Edits to a nanobody against a Eubacteriales helix-turn-helix protein

The target is a helix-turn-helix domain-containing protein from Eubacteriales, possibly a single domain of it.

Target sequence: MSAHELVKRIRLSLGLSQMAFAQQMHVSFSTISRWENGHAQPNRLAIITLIDLCQKEQTCLELLPDLQVLSGNKSILS

Starting nanobody, numbered sequentially along the chain: QVQLQESGGGLVQAGGSLRLSCAASGSISSDATMGWYRQAPGKQREFVAISYRGTIKYAGSVKGRFTISRDNAKNTVYLQMNSLEPEDTAVYYCNVLNGYVFYWGQGTQVTVSA

This is the structural model for those sequences.
Amino acid sequence: MSAHELVKRIRLSLGLSQMAFAQQMHVSFSTISRWENGHAQPNRLAIITLIDLCQKEQTCLELLPDLQVLSGNKSILS
Amino acid sequence: QVQLQESGGGLVQAGGSLRLSCAASGSISSDATMGWYRQAPGKQREFVAISYRGTIKYAGSVKGRFTISRDNAKNTVYLQMNSLEPEDTAVYYCNVLNGYVFYWGQGTQVTVSA
Repeated sequence: MSAHELVKRIRLSLGLSQMAFAQQMHVSFSTISRWENGHAQPNRLAIITLIDLCQKEQTCLELLPDLQVLSGNKSILS
Repeated sequence: QVQLQESGGGLVQAGGSLRLSCAASGSISSDATMGWYRQAPGKQREFVAISYRGTIKYAGSVKGRFTISRDNAKNTVYLQMNSLEPEDTAVYYCNVLNGYVFYWGQGTQVTVSA
């Protein structure tokens, strides 16, 4: 799953507008827009915040391994 | 630091049952997210089941047939698989998210014959 698809899927699963999501992520609205249209990727701190939101709201839990891949970790399968 | 070992896989006829276990060799918080994923040959890894702080979620294809449970005292997560079908044939992996660190097991093969 691409970074922009993953970010958008998480936001929609949380039921948030892009502006409300930006507030939760502590970034600008334009940063959310750029993430979701593929013009930028979340950094490591943003990925940690996304993990926290999925766990806090107890939604999107099935997407947590996709956030691991986005963070640049080793191959998941050996 | 933490290593995960899946067990309980094998060959079973359709309609049968298996119970998978995933034991962790280390300290894992009771707040860790624990789950099961599977990958069939030539397919992408897919979500099966996940457990976090009393919330349990299943993939639609396994709901009602599979049950995830965990024993925090043994650092172990289980997957009870009932009414198995050939389409359930895959390598099953456990996954743990503890303190922002992801851990994966090596996988256990489940083969369901018609």

All structures and effects on binding are a model's predictions, not measurements.

The first variant changes Leu97 to Ser in the nanobody's CDR3, where the leucine rests against target Leu64. Given this edit, the variant is expected to fall far short of the starting design, which remains the incumbent. No reliable binding pose emerges. A small polar side chain probably cannot replace the nonpolar surface that covers Leu64.

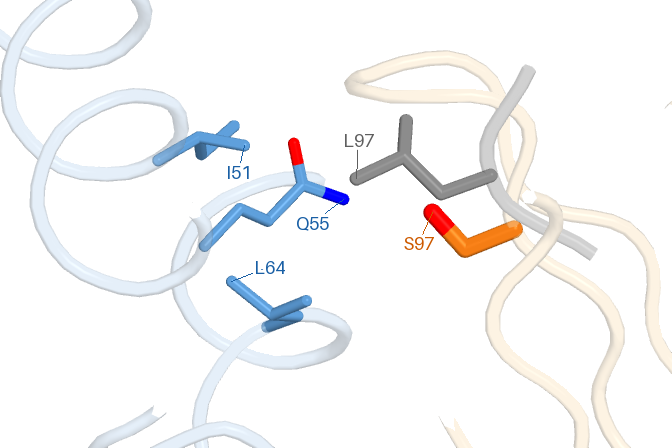
Leu97 to Ser is shown near target Ile51, Gln55 and Leu64, with the old side chain gray, the new one orange and target residues blue. Only one of the repeated predictions is pictured each time, with dashes for its possible hydrogen bonds; the discussion ignores those that don't recur across predictions.

The next variant combines Thr55 to Phe in CDR2 with Asn95 to Leu in CDR3. The threonine lies against target Gln58 and hydrogen-bonds to it, while the asparagine only grazes target Pro65 and Gln68. As a result of these edits, predicted affinity is gained, and the variant becomes the incumbent. Phe55 gives up the hydrogen bond but spans target Gln58 and Leu61, and Leu95 settles against Pro65. Either edit, or both, may help by burying more nonpolar surface.

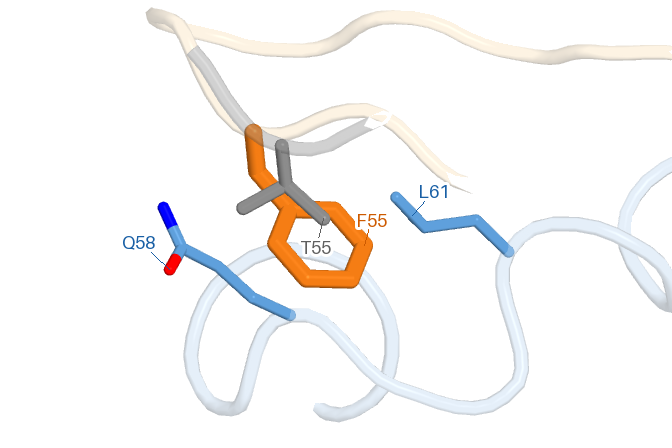
Thr55 to Phe is shown with target Gln58 and Leu61.

Tyr52 to Thr in CDR2 is tried with Phe55 to His and Leu97 to Met. The original residues contact target Gln55, the Gln58 and Leu61 pair, and Leu64, respectively. Predicted binding strength seems far lower than for the incumbent. Thr52 and Met97 only brush the target, and His55 keeps Gln58 but not Leu61. The pose shifts, bringing new contacts near the target's C-terminus while the nanobody's Thr33 leaves Leu64 and its Tyr37 and Lys57 lose contacts with Glu62. Looser packing at several sites is a plausible cause.

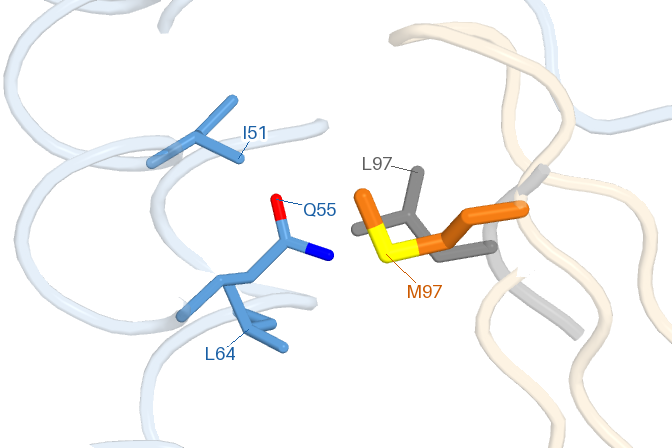
Leu97 to Met is shown with target Ile51, Gln55 and Leu64.

Another variant pairs Tyr52 to Gly with Phe102 to Tyr in CDR3. Tyr52 touches target Gln55, and Phe102 sits against target Ile51, Leu64 and Gln68. The model suggests that these edits greatly hinder recognition of the target. Tyr102 keeps the ring's contacts and adds a hydrogen bond to the Leu64 backbone, but Gly52 makes no lasting contact and the pose shifts again. Removing the side chain at 52 may deprive CDR2 of support, although the added hydroxyl could also be costly.

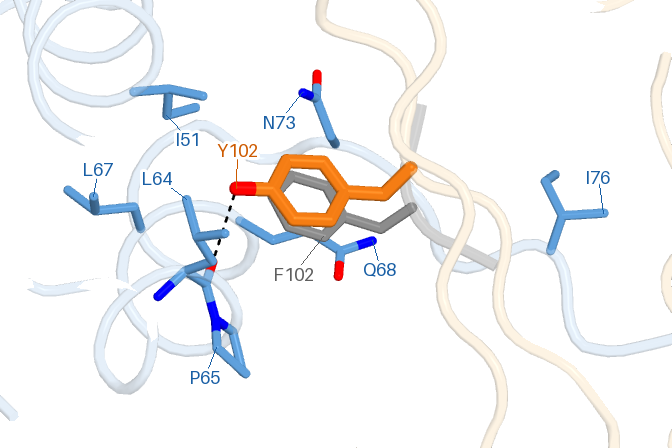
Phe102 to Tyr is shown with target residues including Ile51, Leu64, Pro65 and Gln68.

Leu97 to Ile alters only the branching of the nanobody side chain that meets target Leu64. Given this edit, the variant is expected to bind less well than the incumbent. Ile97 still reaches Leu64, but the nanobody's Thr33 no longer does. The two side chains appear to share a snug space, in which shape matters as well as hydrophobicity.

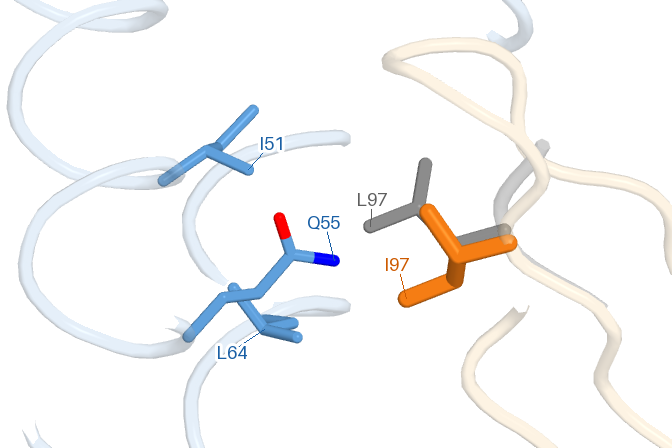
Leu97 to Ile is shown with target Ile51, Gln55 and Leu64.

In CDR1, Thr33 to Val replaces a residue that hydrogen-bonds to target Gln55 and touches Leu64. As a result, computed affinity rises, and this variant becomes the incumbent. Val33 packs against both target residues. Because valine is nearly threonine's shape, with a methyl in place of the hydroxyl, the site likely rewards nonpolar contact more than that hydrogen bond.

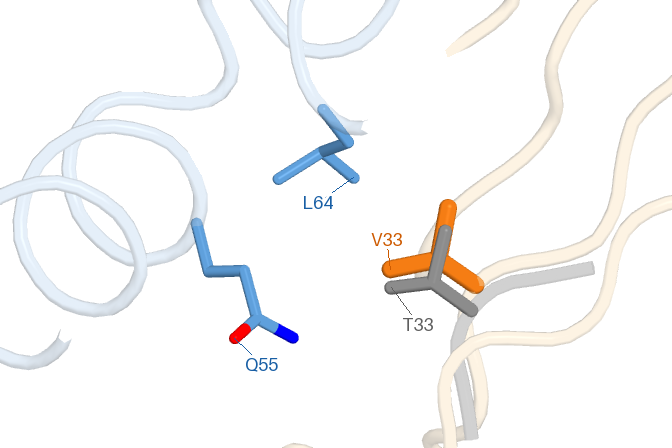
Thr33 to Val is shown with target Gln55 and Leu64.

Tyr52 to Phe is combined with Tyr103 to His in CDR3. In this incumbent, Tyr52 lies across target Gln55, Gln58 and Leu61, whereas Tyr103 scarcely reaches target Ser78. Predicted binding strength seems about level with the incumbent, which is retained. Phe52 preserves the ring's contacts, and His103 has no stable partner. Neither the hydroxyl at 52 nor the fleeting contact from 103 appears important.

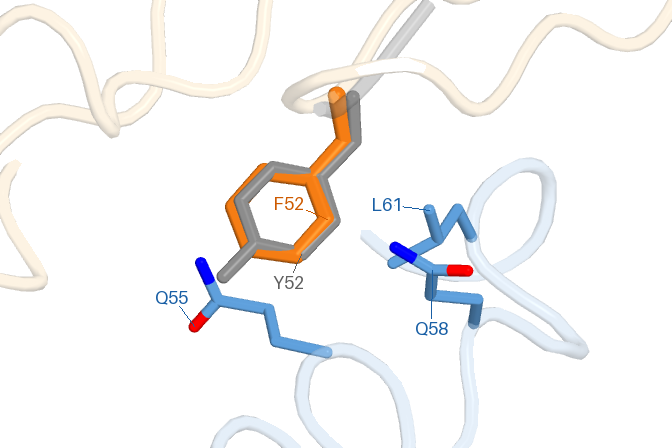
Tyr52 to Phe is shown with target Gln55, Gln58 and Leu61.

Phe55 to Ser removes the nanobody ring that covers target Gln58 and Leu61. The model suggests that this edit weakens recognition. Ser55 still touches Gln58 but not Leu61. As the only edit here, it shows that the phenylalanine contributes to the prediction, probably by reaching the target leucine.

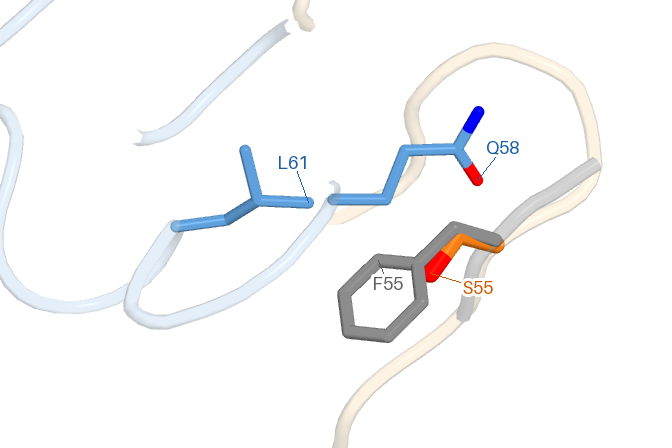
Phe55 to Ser is shown with target Gln58 and Leu61.

The following variant carries Phe55 to Leu and Leu95 to Arg, altering the contacts with target Gln58 and Leu61 and with Pro65, respectively. Given these edits, it is expected to fall well below the incumbent. The model cannot place it on the target with confidence. A long, charged arginine seems ill suited to packing against proline, though the loss of the ring at 55 may contribute.

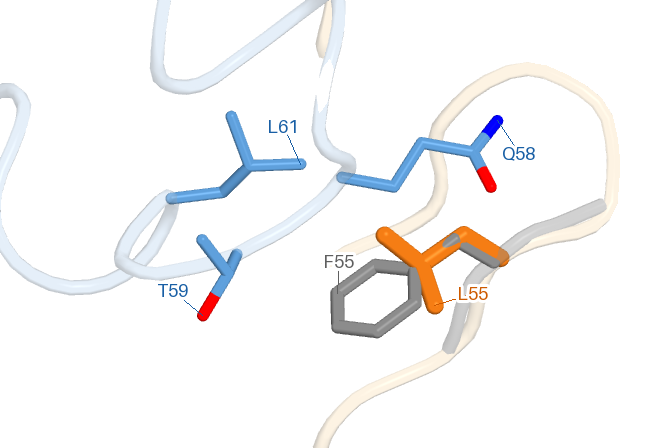
Phe55 to Leu is shown with target Gln58, Thr59 and Leu61, with the variant laid onto the earlier design's pose.

Val33 to Ile is tried with Phe55 to Thr and Leu95 to Asn, which restore the starting residues at those two positions. Val33 contacts target Gln55 and Leu64, Phe55 contacts Gln58 and Leu61, and Leu95 contacts Pro65. As a result of the edits, predicted affinity is lost. Ile33 keeps only Gln55, Thr55 hydrogen-bonds to Gln58 without reaching Leu61, and Asn95 hardly meets Pro65. The nanobody's Phe102 picks up Pro65, but this apparently does not offset the lost nonpolar packing.

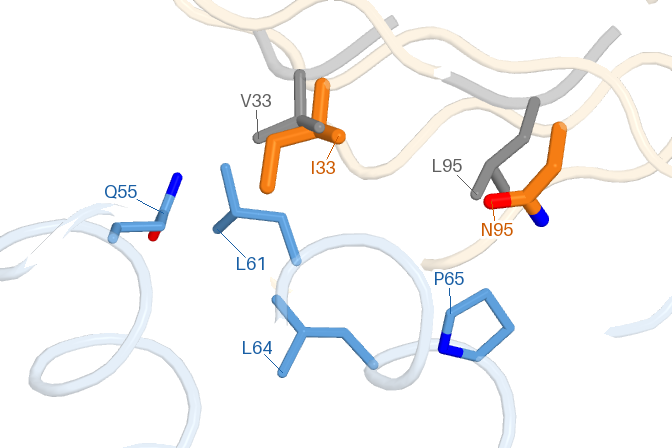
Val33 to Ile and Leu95 to Asn are shown with target Gln55, Leu61, Leu64 and Pro65.

Tyr52 to Gln and Arg53 to Lys, both in CDR2, are combined with Leu97 to Val. The tyrosine rests on target Gln55, Gln58 and Leu61, the arginine skims Gln58, and the leucine meets Leu64. Predicted binding strength seems higher than for the incumbent, and all three edits are carried forward. Gln52 stays against Gln55 and hydrogen-bonds to Gln58 through both its backbone and its side chain. Lys53 remains marginal, and Val97 keeps Leu64. In CDR3, the Gly99 backbone gains a hydrogen bond to target Gln55, while Tyr100 loses one to target Asp52. The new bonds to the target's glutamines may explain the gain, but no single edit can be credited.

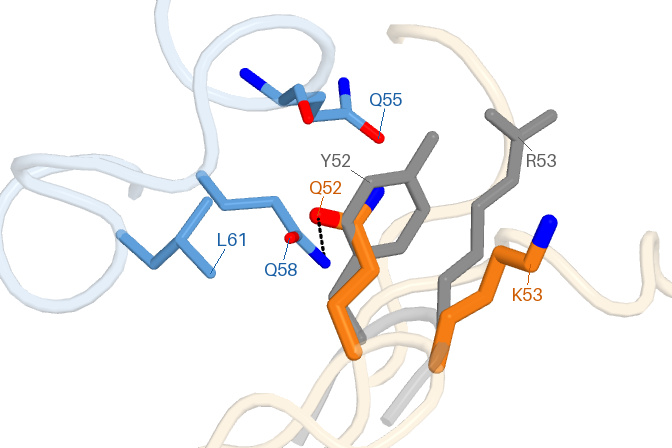
Tyr52 to Gln and Arg53 to Lys are shown with target Gln55, Gln58 and Leu61.

Leu95 to Phe and Phe102 to Tyr enlarge the nanobody side chains that meet target Pro65 and target Ile51, Leu64 and Gln68, respectively. The model suggests that the pair hinders recognition. Phe95 touches Leu64 as well as Pro65, and Tyr102 keeps its partners while hydrogen-bonding to the Leu64 backbone. These added contacts do not explain the decline, though crowding is possible.

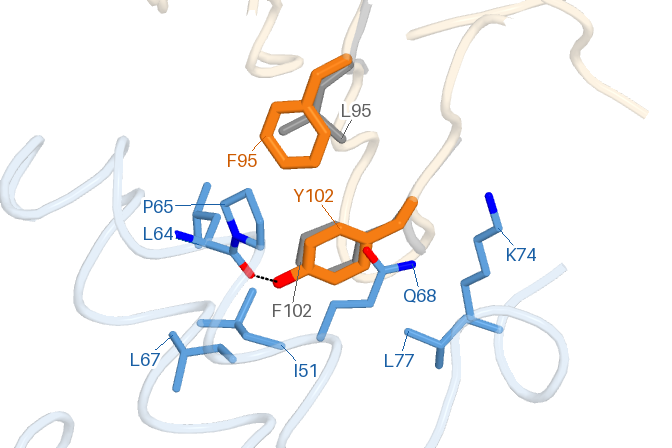
Phe102 to Tyr and Leu95 to Phe are shown with target residues including Ile51, Leu64, Pro65 and Gln68.

Two reversions, Gln52 to Tyr and Val97 to Leu, accompany Gly99 to Asn. Gln52 hydrogen-bonds to target Gln58 and touches Gln55, Val97 meets Leu64, and the Gly99 backbone bonds to Gln55. Given these edits, the variant is expected to trail the incumbent. Tyr52 and Leu97 resume their earlier packing, and Tyr100 regains its bond to target Asp52, but Asn99 has no persistent contact. Losing the hydrogen bonds from positions 52 and 99 probably outweighs what is recovered.

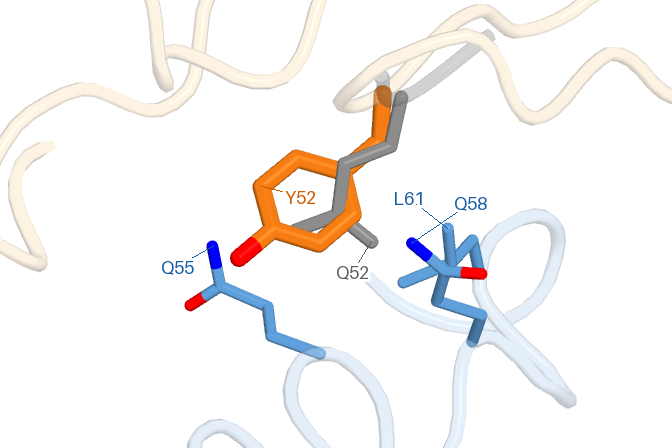
Gln52 to Tyr is shown with target Gln55, Gln58 and Leu61.

Leu95 to Asn and Gly99 to Asp change the nanobody residues that pack against target Pro65 and bond to target Gln55. As a result, computed affinity drops sharply. Asn95 makes only glancing contact with Pro65, and Asp99 makes no steady contact, although the bond from Tyr100 to target Asp52 returns. Besides the lost packing at 95, a side chain at 99 may prevent the backbone approach that glycine allows.

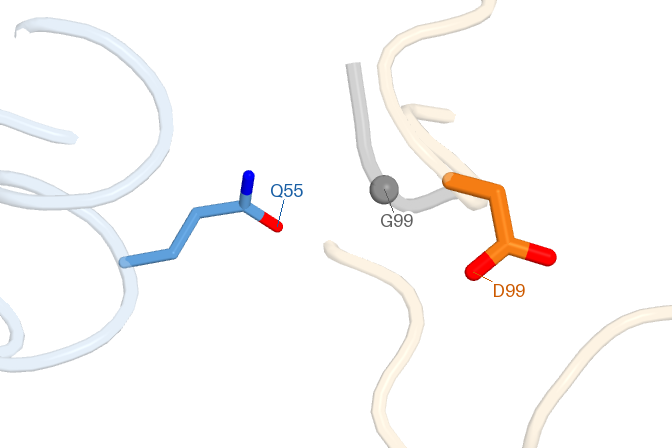
Gly99 to Asp is shown with target Gln55.

Val33 to Pro is combined with Phe55 to Thr and Gly99 to Asp. The valine touches target Gln55 and Leu64, the phenylalanine covers Gln58 and Leu61, and the glycine bonds to Gln55. Predicted binding strength seems lower than for the incumbent. Pro33 keeps valine's partners, Thr55 touches and bonds to Gln58 alone, and Asp99 merely brushes target Leu77. The nanobody's Gln52 and Tyr100 gain contacts, but its Val97 leaves Leu64 and its Lys57 no longer packs against Glu62. The losses at 55 and 99 could account for the result, so proline's own effect is unclear.

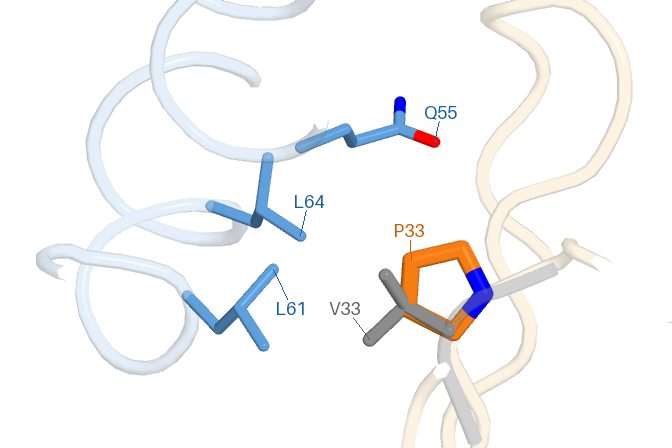
Val33 to Pro is shown with target Gln55, Leu61 and Leu64.

Val33 to Tyr is paired with Phe102 to Tyr. Both original residues touch target Leu64, with Val33 also meeting Gln55 and Phe102 meeting Ile51 and Gln68. The model suggests that these edits severely impair recognition. Tyr33 bonds to the Gln55 backbone and contacts Gln55 and Leu61 but not Leu64. Tyr102 bonds to the Leu64 backbone but loses Ile51, and the nanobody's Gln52 comes away from Gln55. A bulky ring at 33 likely disturbs the surrounding fit, though the two edits are not separated.

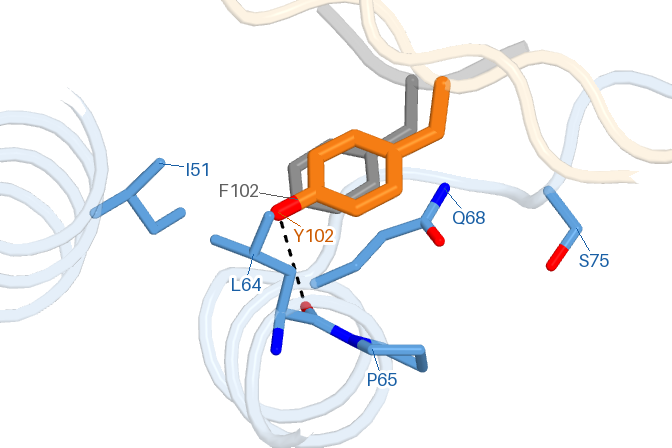
Phe102 to Tyr is shown with target residues including Ile51, Leu64 and Gln68.

Ile50 to His in CDR2 and Val97 to Gln replace the side chains resting on target Leu61 and Leu64, respectively. Given these edits, the variant is expected to bind far less well than the incumbent. No dependable pose is found. Both edits put polar groups against a target leucine, which probably costs desolvation without supplying a hydrogen-bond partner.

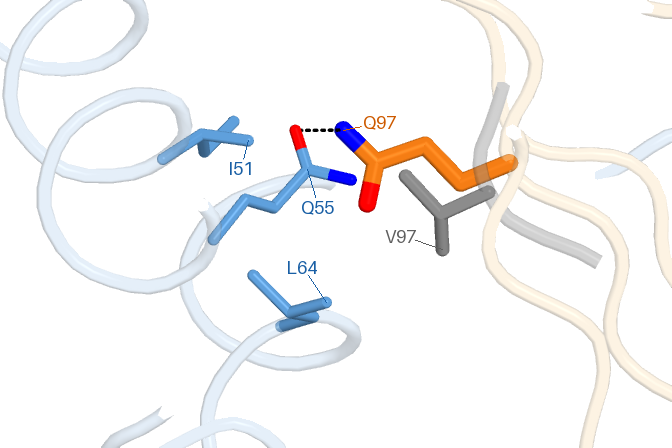
Val97 to Gln is shown with target Ile51, Gln55 and Leu64.

The best design overall carries Thr33 to Val, Tyr52 to Gln, Arg53 to Lys, Thr55 to Phe, Asn95 to Leu and Leu97 to Val. It is predicted to bind far better than the starting nanobody, with a confidently modelled interface.

Final sequence: QVQLQESGGGLVQAGGSLRLSCAASGSISSDAVMGWYRQAPGKQREFVAISQKGFIKYAGSVKGRFTISRDNAKNTVYLQMNSLEPEDTAVYYCLVVNGYVFYWGQGTQVTVSA

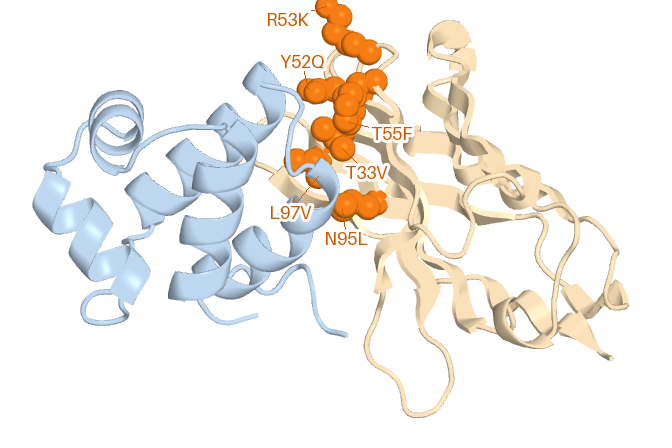
The final complex is shown with the target pale blue, the nanobody pale orange and the side chains that differ from the start as orange spheres.

For this target, the predictions favor well-fitted nonpolar side chains over its helical Ile51, Leu61, Leu64 and Pro65. On the nanobody, compact Val33 and Val97 meet Leu64, Ile50 and the ring of Phe55 cover Leu61, Leu95 meets Pro65, and Phe102 spans Ile51, Leu64 and Gln68. Hydrogen bonds appear useful at the target's Gln58 and Gln55, supplied by the nanobody's Gln52 and the backbone of Gly99. The final interface also uses nanobody residues that are never edited: Tyr100 against target Ile48, Lys57 in a salt bridge with Glu62, and the framework's Tyr37, Phe47 and Trp104 along Glu62, Pro65 and Gln68.

The predictions disfavor serine at nanobody position 55 and serine or isoleucine in place of Leu97, each tested alone. On the weaker evidence of combined edits, they also disfavor polar residues at 50, 95 and 97, bulk at 33 and 95, very short residues at 52, and asparagine or aspartate at 99. Tyrosine at 102 adds a hydrogen bond yet appears only in variants predicted to bind less well, so an extra bond is not in itself a sign of a better design.